# Substitutions in a minibinder against a bacterial helix-hairpin-helix protein

The target was a bacterial helix-hairpin-helix DNA-binding motif class 1 domain-containing protein.

Target sequence: MSKPVSEIEGIGPAMAEKLAKANIKTVEGLLDKCGSAKGRKEVAELSGIDAKKLLDFANMADLFRINGVGKQFAELLKAAGVDTVKELGTRKPENLHAKLVEVNEQKKLAKSVPALSRVQAFVEEAKTMDAMVTH

Starting binder sequence: VRNHPPTRRRRRLERRLNRRVNAIVERTNGAKREFRYAAAEEGLPEEIHEGVLGQFAAILDALDEISILIRKLA

Predicted starting complex, target first:
Amino acid sequence: MSKPVSEIEGIGPAMAEKLAKANIKTVEGLLDKCGSAKGRKEVAELSGIDAKKLLDFANMADLFRINGVGKQFAELLKAAGVDTVKELGTRKPENLHAKLVEVNEQKKLAKSVPALSRVQAFVEEAKTMDAMVTH
Amino acid sequence: VRNHPPTRRRRRLERRLNRRVNAIVERTNGAKREFRYAAAEEGLPEEIHEGVLGQFAAILDALDEISILIRKLA
């Protein structure tokens, strides 16, 4: 079942309506159409959304490809400096986990932080995934 | 077996130092994002884009290490 674009932080009803003008209603559709620079340019023209913001949304949609990564955890990852699946795959899991705990203590972005073993699995999954966002 | 609770002074020091480290993390994230936006706008080769982002990842890992060491004060 495809997730609606509103699962991405920053996409409320008004933003979702703009994305609908470019025929984008799901996270998967957003990634498909906004993963490339050419696609982002086209969507920007159809939707009126700035291409920089479309790149941010595409990166969030990219993170959702990882099983178990949802809205709150994606926001934690961004606050810890992980914006894309490729970046997640480059991080040391033990260090990243400690940073996620620290960031969440300060910012309260999620109800709980995934355990280290889950962060290890996320990092390993990320290493196996093809890039879907290009520049 | 028994961990002695940190003193009030050590907890305050840990919090102060980690706030400074986290400010650096936020600035690093900002620079990384500005690079990513510029790379997309200019259409930079993916190899250069990936190389620069790899260095940002290394910087962020080093900052994580610093935070881990600082948290041992608390």

All structures and effects described here were predicted, and none rests on a measurement.

## Round 1: glycine in place of Glu65

Glu65, in the binder's second helix, lay against target Asn95 and hydrogen-bonded to it. The glycine variant was predicted to bind more avidly than the starting design.

Gly65 only grazed Asn95, which gained a hydrogen bond to the backbone of binder Asp61, while binder Asn22 lost its bond to target Lys99. Removing the side chain may have let the helix settle closer. This variant became the reference, the best design so far and the basis for further substitutions.

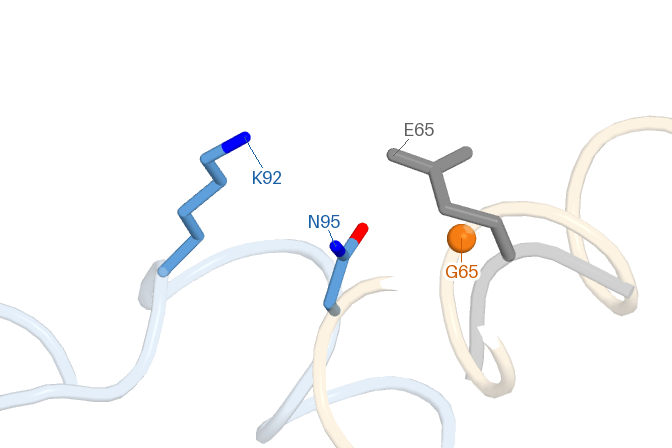
Glycine (orange) in place of Glu65 (gray), with target Lys92 and Asn95 in blue. Here and below, any dashes link polar atoms that lie close in one sampled model; a bond that most other predictions lack is treated as absent in the text.

## Round 2: serine in place of Val25, aspartate in place of Glu50

Val25, in the binder's first helix, brushed target Lys99, and Glu50, in the second, brushed target Lys86. Under the two substitutions, predicted affinity moved upward, and both entered the reference.

Ser25 remained marginal, whereas Asp50 rested against Lys86 and formed a salt bridge. The shorter acid may have placed its charge better, but neither substitution was tested alone.

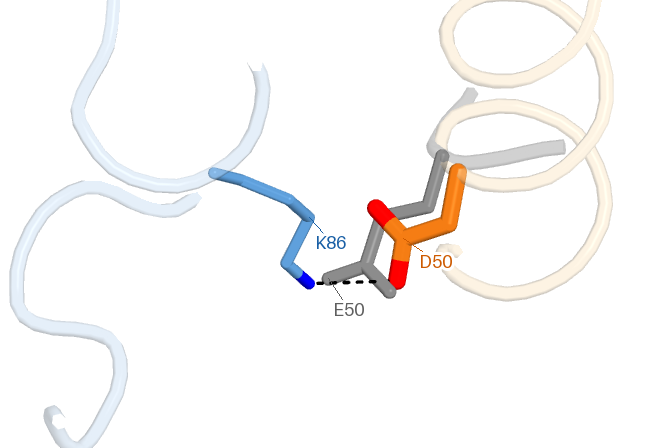
Aspartate in place of Glu50, with target Lys86.

## Round 3: lysine in place of Arg36, valine in place of Ala40

In the binder's first helix, Arg36 formed salt bridges with target Asp83 and Glu87, and Ala40 sat against target His135. Judged against the reference, the variant's modelled hold was looser.

Lys36 kept only the Asp83 bridge, Val40 met target Ala51 and Lys52 instead, and binder Lys32 and Arg33 lost some contacts. Lysine probably spanned the acids less well than arginine's broad guanidinium group, though valine may have shared the blame.

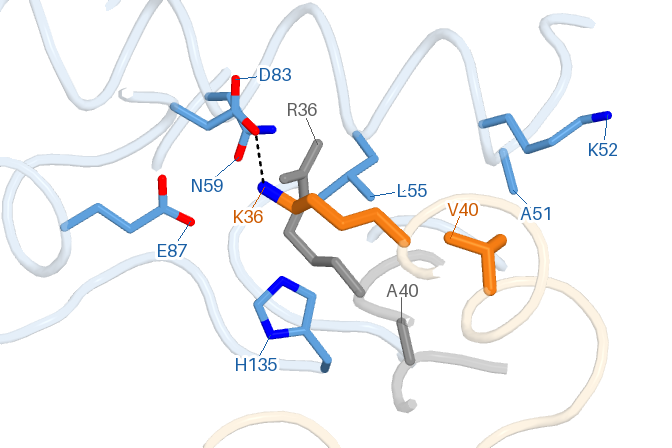
Lysine in place of Arg36 and valine in place of Ala40, with target Ala51, Lys52, Asp83, Glu87 and His135.

## Round 4: glycine in place of Asn22

Binder Asn22, in the first helix, hydrogen-bonded to target Glu102. Grafting glycine onto the reference here left its predicted grip essentially unchanged.

Gly22 made no lasting contact, suggesting that the bond was worth little, as is common where water competes for polar groups. Asn22 was retained.

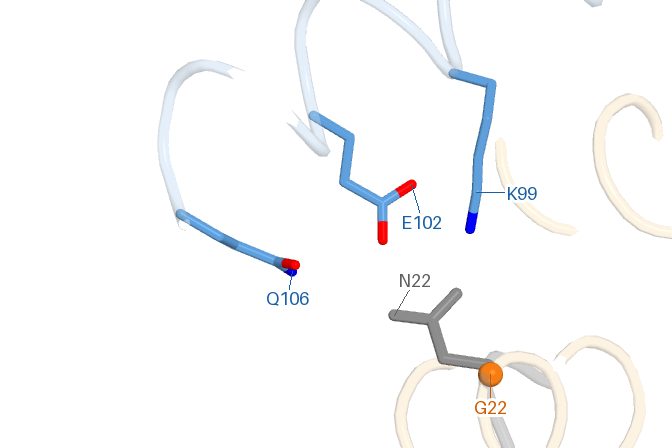
Glycine in place of Asn22, with target Lys99, Glu102 and Gln106.

## Round 5: proline in place of Asp61

Binder Asp61, in the second helix, formed a salt bridge with target Arg91 and hydrogen bonds with target Asn95 and the Lys92 backbone. In predicted binding, the proline variant was severely impaired.

Pro61 merely leaned on Arg91, and the first helix lost packing against target Asp83 and His135. Proline has neither a charge nor a backbone amide hydrogen, so it probably both dismantled the polar network and strained the helix.

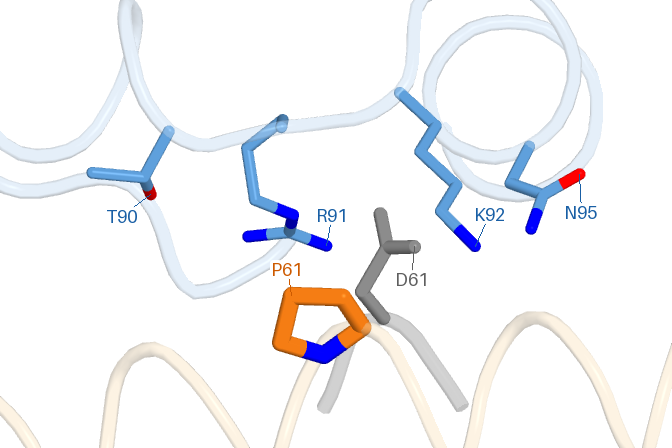
Proline in place of Asp61, with target Thr90, Arg91, Lys92 and Asn95.

## Round 6: glutamate in place of Asp61

The same binder aspartate, nestled among target Arg91, Lys92 and Asn95, was lengthened by one methylene group. With this substitution, binding was expected to be far poorer.

Glu61 kept the salt bridge and side-chain hydrogen bonds, but lost its backbone bond to Asn95 and its packing against Arg91 and Asn95. Charge alone was apparently insufficient, and the longer chain may have held the helix away from the target.

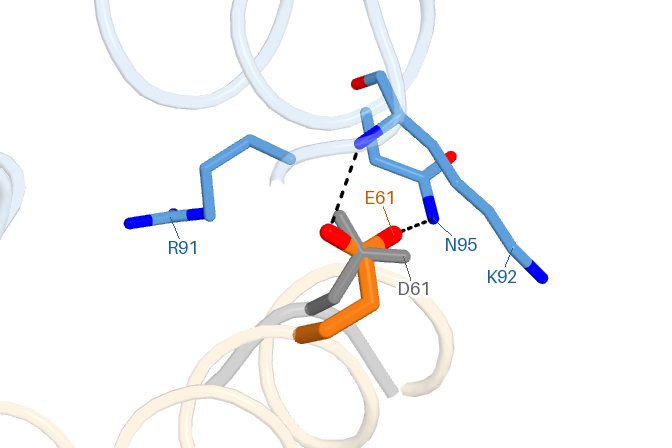
Glutamate in place of Asp61, with target Arg91, Lys92 and Asn95.

## Round 7: glycine in place of Ala57

Binder Ala57, in the second helix, made glancing contact with target Thr90 and Arg91. The glycine variant was predicted to bind about as well as the reference.

Gly57 was equally peripheral, although binder Asp61 lost part of its contact with target Asn95. The methyl group seemed to contribute little, and the reference stood.

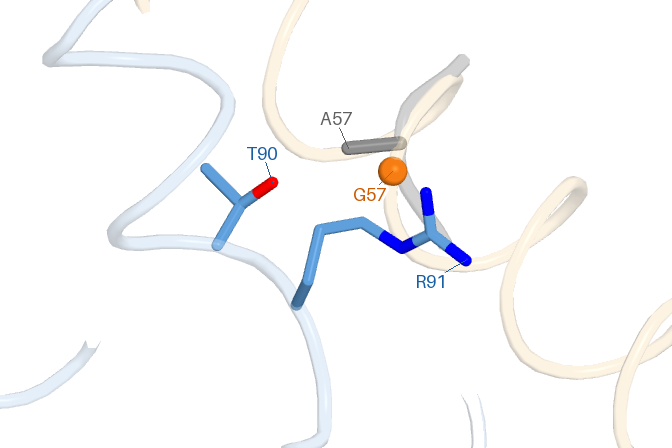
Glycine in place of Ala57, with target Thr90 and Arg91.

## Round 8: proline in place of Arg33

Binder Arg33, in the first helix, lay against target Asp83 in a salt bridge and hydrogen-bonded to the backbone of target Lys78. Under this substitution, computed affinity moved downward.

Pro33 had no stable contact with the target. The cost plausibly reflected the lost interactions, proline's disturbance of the helix, or both.

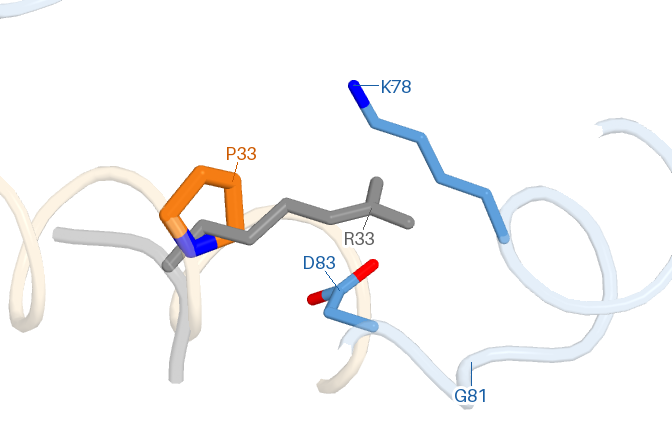
Proline in place of Arg33, with target Lys78, Gly81 and Asp83.

## Round 9: leucine in place of Ala40, threonine in place of Glu46

Both binder residues met target His135, Ala40 by packing and Glu46, from the second helix, by a hydrogen bond. Relative to the reference, the variant's predicted hold was neither firmer nor looser.

Leu40 reached target Ala51 and Lys52, Thr46 was disengaged, and binder Lys32 and Arg33 lost some contacts. Leucine's packing may have offset the losses, or they may have mattered little. Neither substitution was kept.

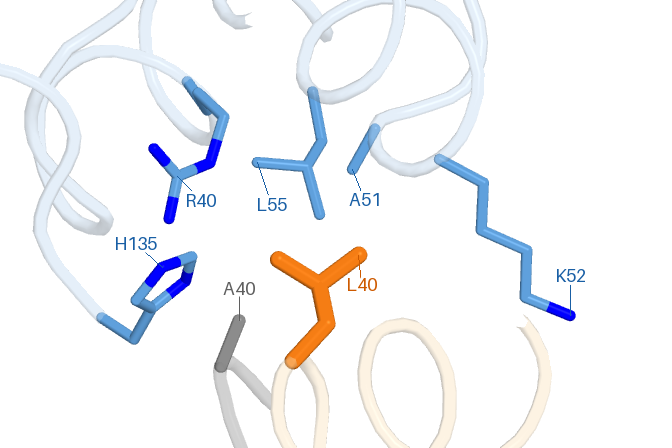
Leucine in place of Ala40, with target Ala51, Lys52 and His135.

## Round 10: valine in place of Ile48, glutamate in place of Asp50

In the binder's second helix, Ile48 had no persistent target contact, while Asp50 paired with target Lys86. Introducing both substitutions left the modelled grip about the same, and the reference stood.

Val48 stayed clear of the target, and Glu50 lost the salt bridge. Unless valine compensated, that bridge was probably minor, which cautions against crediting aspartate alone for round 2.

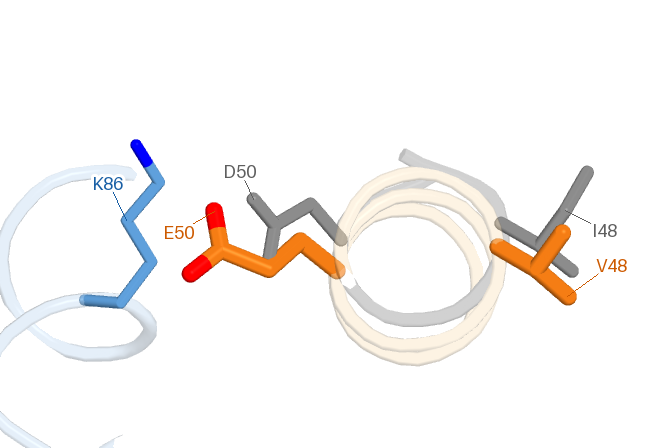
Glutamate in place of Asp50 and valine in place of Ile48, with target Lys86.

## Round 11: valine in place of Thr28, aspartate in place of Ala40

In the binder's first helix, Thr28 did not engage the target, and Ala40 touched target His135. In predicted binding, the variant was effectively unchanged.

Val28 found no partner. Asp40 formed a salt bridge with target Arg40 and lay against target Leu55 and His135. The cost of stripping water from the carboxylate may have cancelled the benefit. The pair was not adopted.

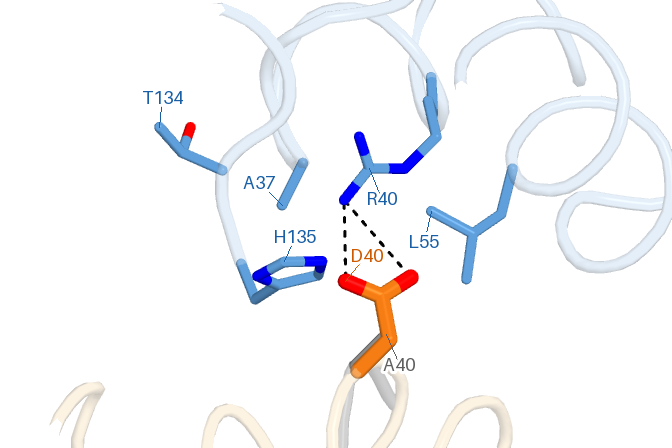
Aspartate in place of Ala40, with target Arg40, Leu55 and His135.

## Round 12: leucine in place of Arg33, tyrosine in place of Arg36

Both binder arginines formed salt bridges with target Asp83, and Arg36 also paired with target Glu87. With both replaced, binding was expected to be comparable.

Leu33 rested on Asp83. Tyr36 fitted against target Leu55, Thr84 and His135, hydrogen-bonding to that histidine and to target Asn59. Its ring and hydroxyl may have made up for the lost charge pairs. The reference kept its arginines.

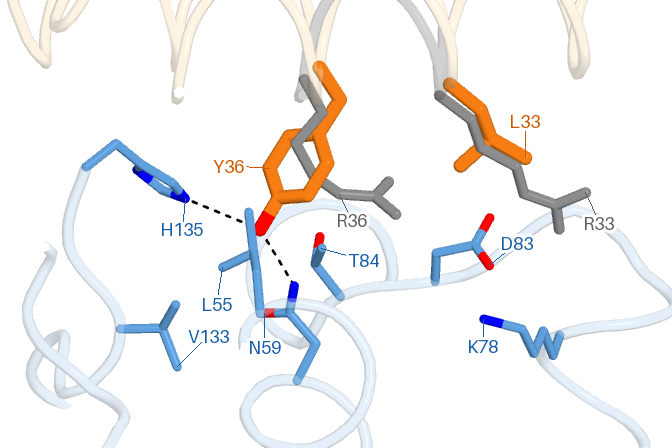
Tyrosine in place of Arg36 and leucine in place of Arg33, with target Leu55, Asn59, Asp83, Thr84 and His135.

## Round 13: asparagine in place of Arg36, tryptophan in place of Asp50

Binder Arg36 bridged to target Asp83 and Glu87, and binder Asp50 to target Lys86. The double variant was predicted to bind about as well as the reference, and was not carried forward.

Asn36 scarcely reached the target, whereas Trp50 spread over target Thr84, Lys86 and His135. Packing by the large indole ring may have balanced the missing salt bridges.

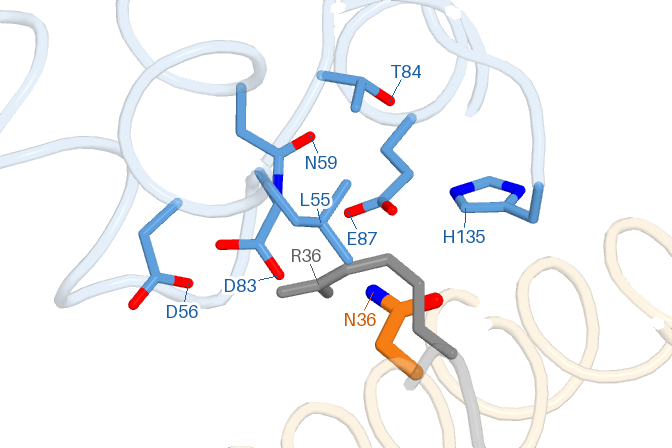
Asparagine in place of Arg36, with target Leu55, Asp83, Glu87 and His135.

## Round 14: asparagine in place of Arg36

Binder Arg36, the partner of target Asp83 and Glu87, was next replaced on its own. Under this substitution, predicted affinity fell.

Asn36 touched target His135 but bridged neither acid, presumably being too short as well as uncharged. Since the previous variant differed only by binder Trp50, tryptophan appeared to have compensated there, though it was never tested alongside Arg36.

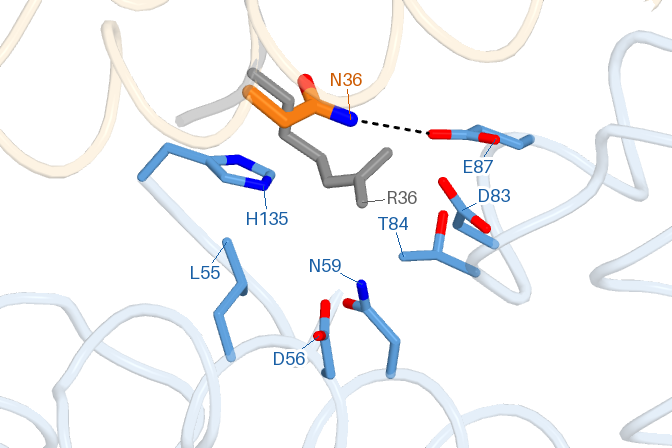
Asparagine in place of Arg36, with target Asp83, Thr84, Glu87 and His135.

## Round 15: threonine in place of His49, leucine in place of Ile68

In the binder's second helix, His49 touched and hydrogen-bonded to target His135, while Ile68 lay against target Asn95 and Ala98. Judged against the reference, the variant's computed hold was far firmer, and it became the new reference.

Thr49 still touched His135, which now packed and hydrogen-bonded with binder Arg36, although packing against target Asp83 and Lys86 diminished. Leu68 met target Glu94 and Ala98. The smaller threonine may have made room for Arg36, and leucine generally suits helices better than isoleucine, but their contributions were not separated.

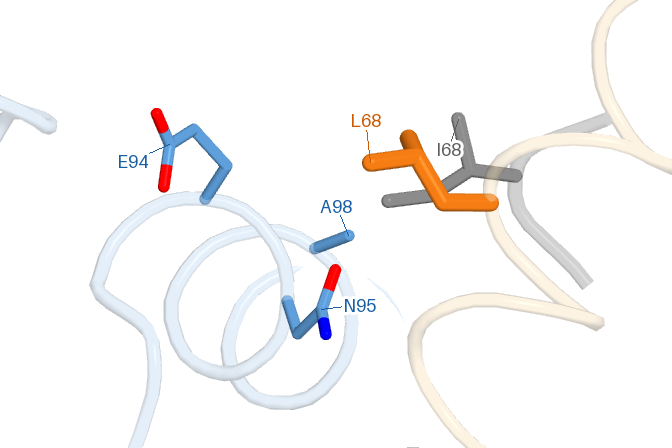
Leucine in place of Ile68, with target Glu94, Asn95 and Ala98.

## Round 16: glutamate in place of Ser25, asparagine in place of Ala39

In the binder's first helix, Ser25 skimmed target Lys99 and Ala39 skimmed target His135. Grafting the pair onto the reference greatly loosened its predicted grip.

Glu25 gained a salt bridge with Lys99 and Asn39 stayed marginal, so the local contacts did not explain the result. Binder Arg33, however, lost its links to target Lys78 and Asp83, and binder Lys32 its packing against target Glu87, hinting that the helix had shifted.

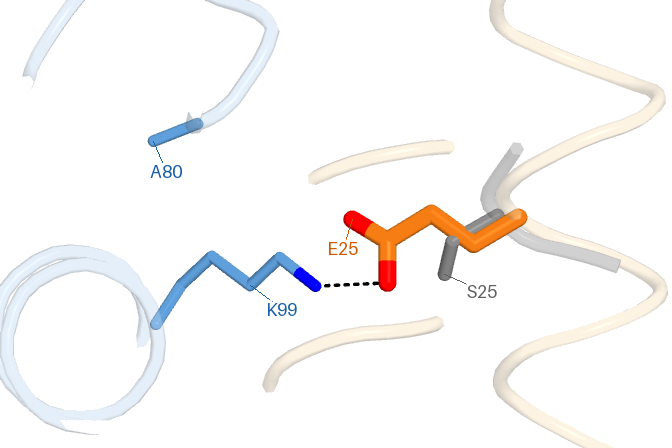
Glutamate in place of Ser25, with target Ala80 and Lys99.

## Round 17: valine in place of Thr28, aspartate in place of Ala40

The round 11 pair was applied to the current reference, where binder Thr28 still lacked a partner and Ala40 still touched target His135. Modelled binding was essentially unchanged.

Asp40 again paired with target Arg40, but binder Arg36 and Glu46 lost hydrogen bonds to His135. Those losses and the cost of dehydrating the acid may have absorbed any gain. Neither substitution was retained.

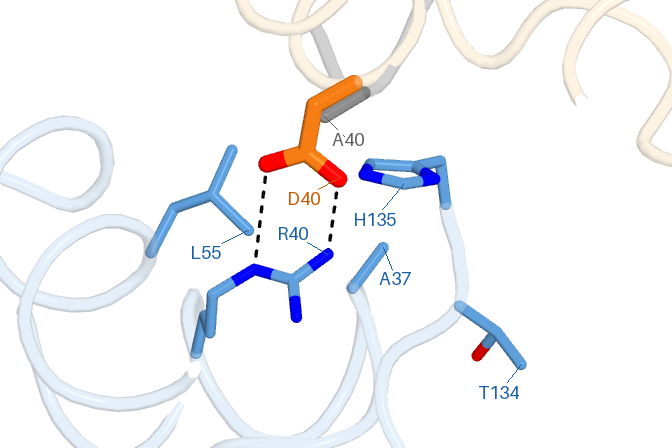
Aspartate in place of Ala40, with target Arg40, Leu55 and His135.

## Round 18: glutamine in place of Asp50, arginine in place of Leu60

In the binder's second helix, Asp50 formed a salt bridge with target Lys86, and Leu60 lightly contacted target Gly81 and Arg91. With these substitutions, binding was expected to be poorer.

Gln50 touched Lys86 without pairing charges. Arg60 hydrogen-bonded to the backbone of target Ala80 but came near the positive target Lys99, and binder Arg33 lost its links to target Lys78 and Asp83. Repulsion and crowding by arginine were plausible causes, although it was not tested alone.

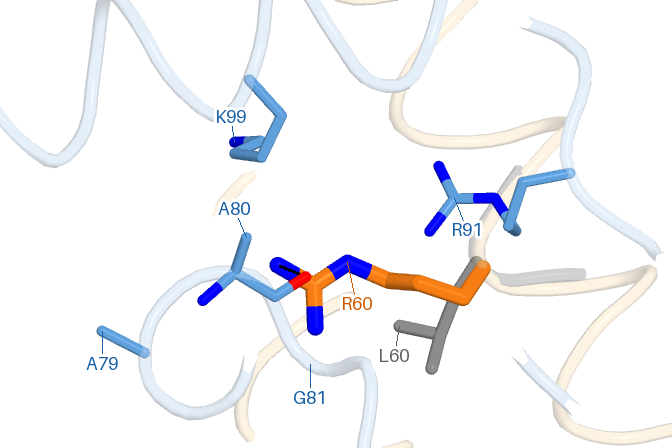
Arginine in place of Leu60, with target Ala80, Gly81, Arg91 and Lys99.

## The final design and the target's preferences

The best design overall came from round 15 and was predicted to bind far better than the start. It carried Ser25, Thr49, Asp50, Gly65 and Leu68.

Final binder sequence: VRNHPPTRRRRRLERRLNRRVNAISERTNGAKREFRYAAAEEGLPEEITDGVLGQFAAILDALDGISLLIRKLA

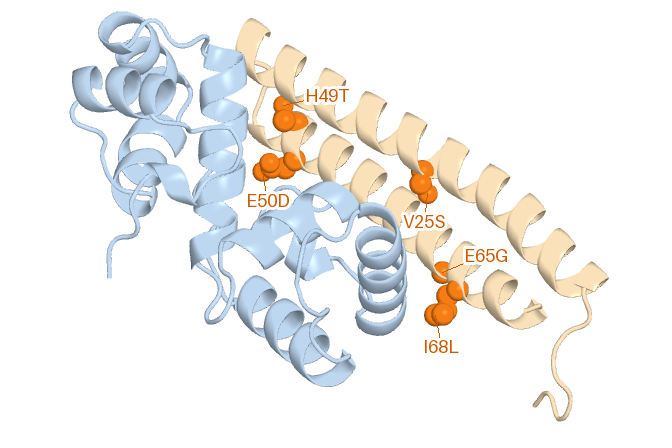
The final complex, with the target pale blue, the binder pale orange and side chains that differ from the start as orange spheres.

On the binder's second helix, the predictions most clearly favored aspartate at position 61, fitted to target Arg91, Lys92 and Asn95, with glycine a turn away at 65. They also favored Thr49 and Leu68 as a pair, against target His135 and Ala98 respectively. Position 50 was more permissive.

On the first helix, they favored a large side chain at 36: arginine for target Asp83, Glu87 and His135, or tyrosine, which was comparable in an earlier reference when paired with Leu33. Arg33 added a further bridge to target Asp83. Binder Lys32 and Tyr37, like Asp64 on the second helix, also made extensive contacts but were never varied. Positions 22, 40 and 57 tolerated some changes without benefit.

The predictions argued against proline at 33 or 61, a longer acid at 61, and an uncompensated short residue at 36. They also disfavored the pairs Lys36 with Val40, Glu25 with Asn39, and Gln50 with Arg60, each of which made new contacts while eroding those around target Asp83 and Glu87.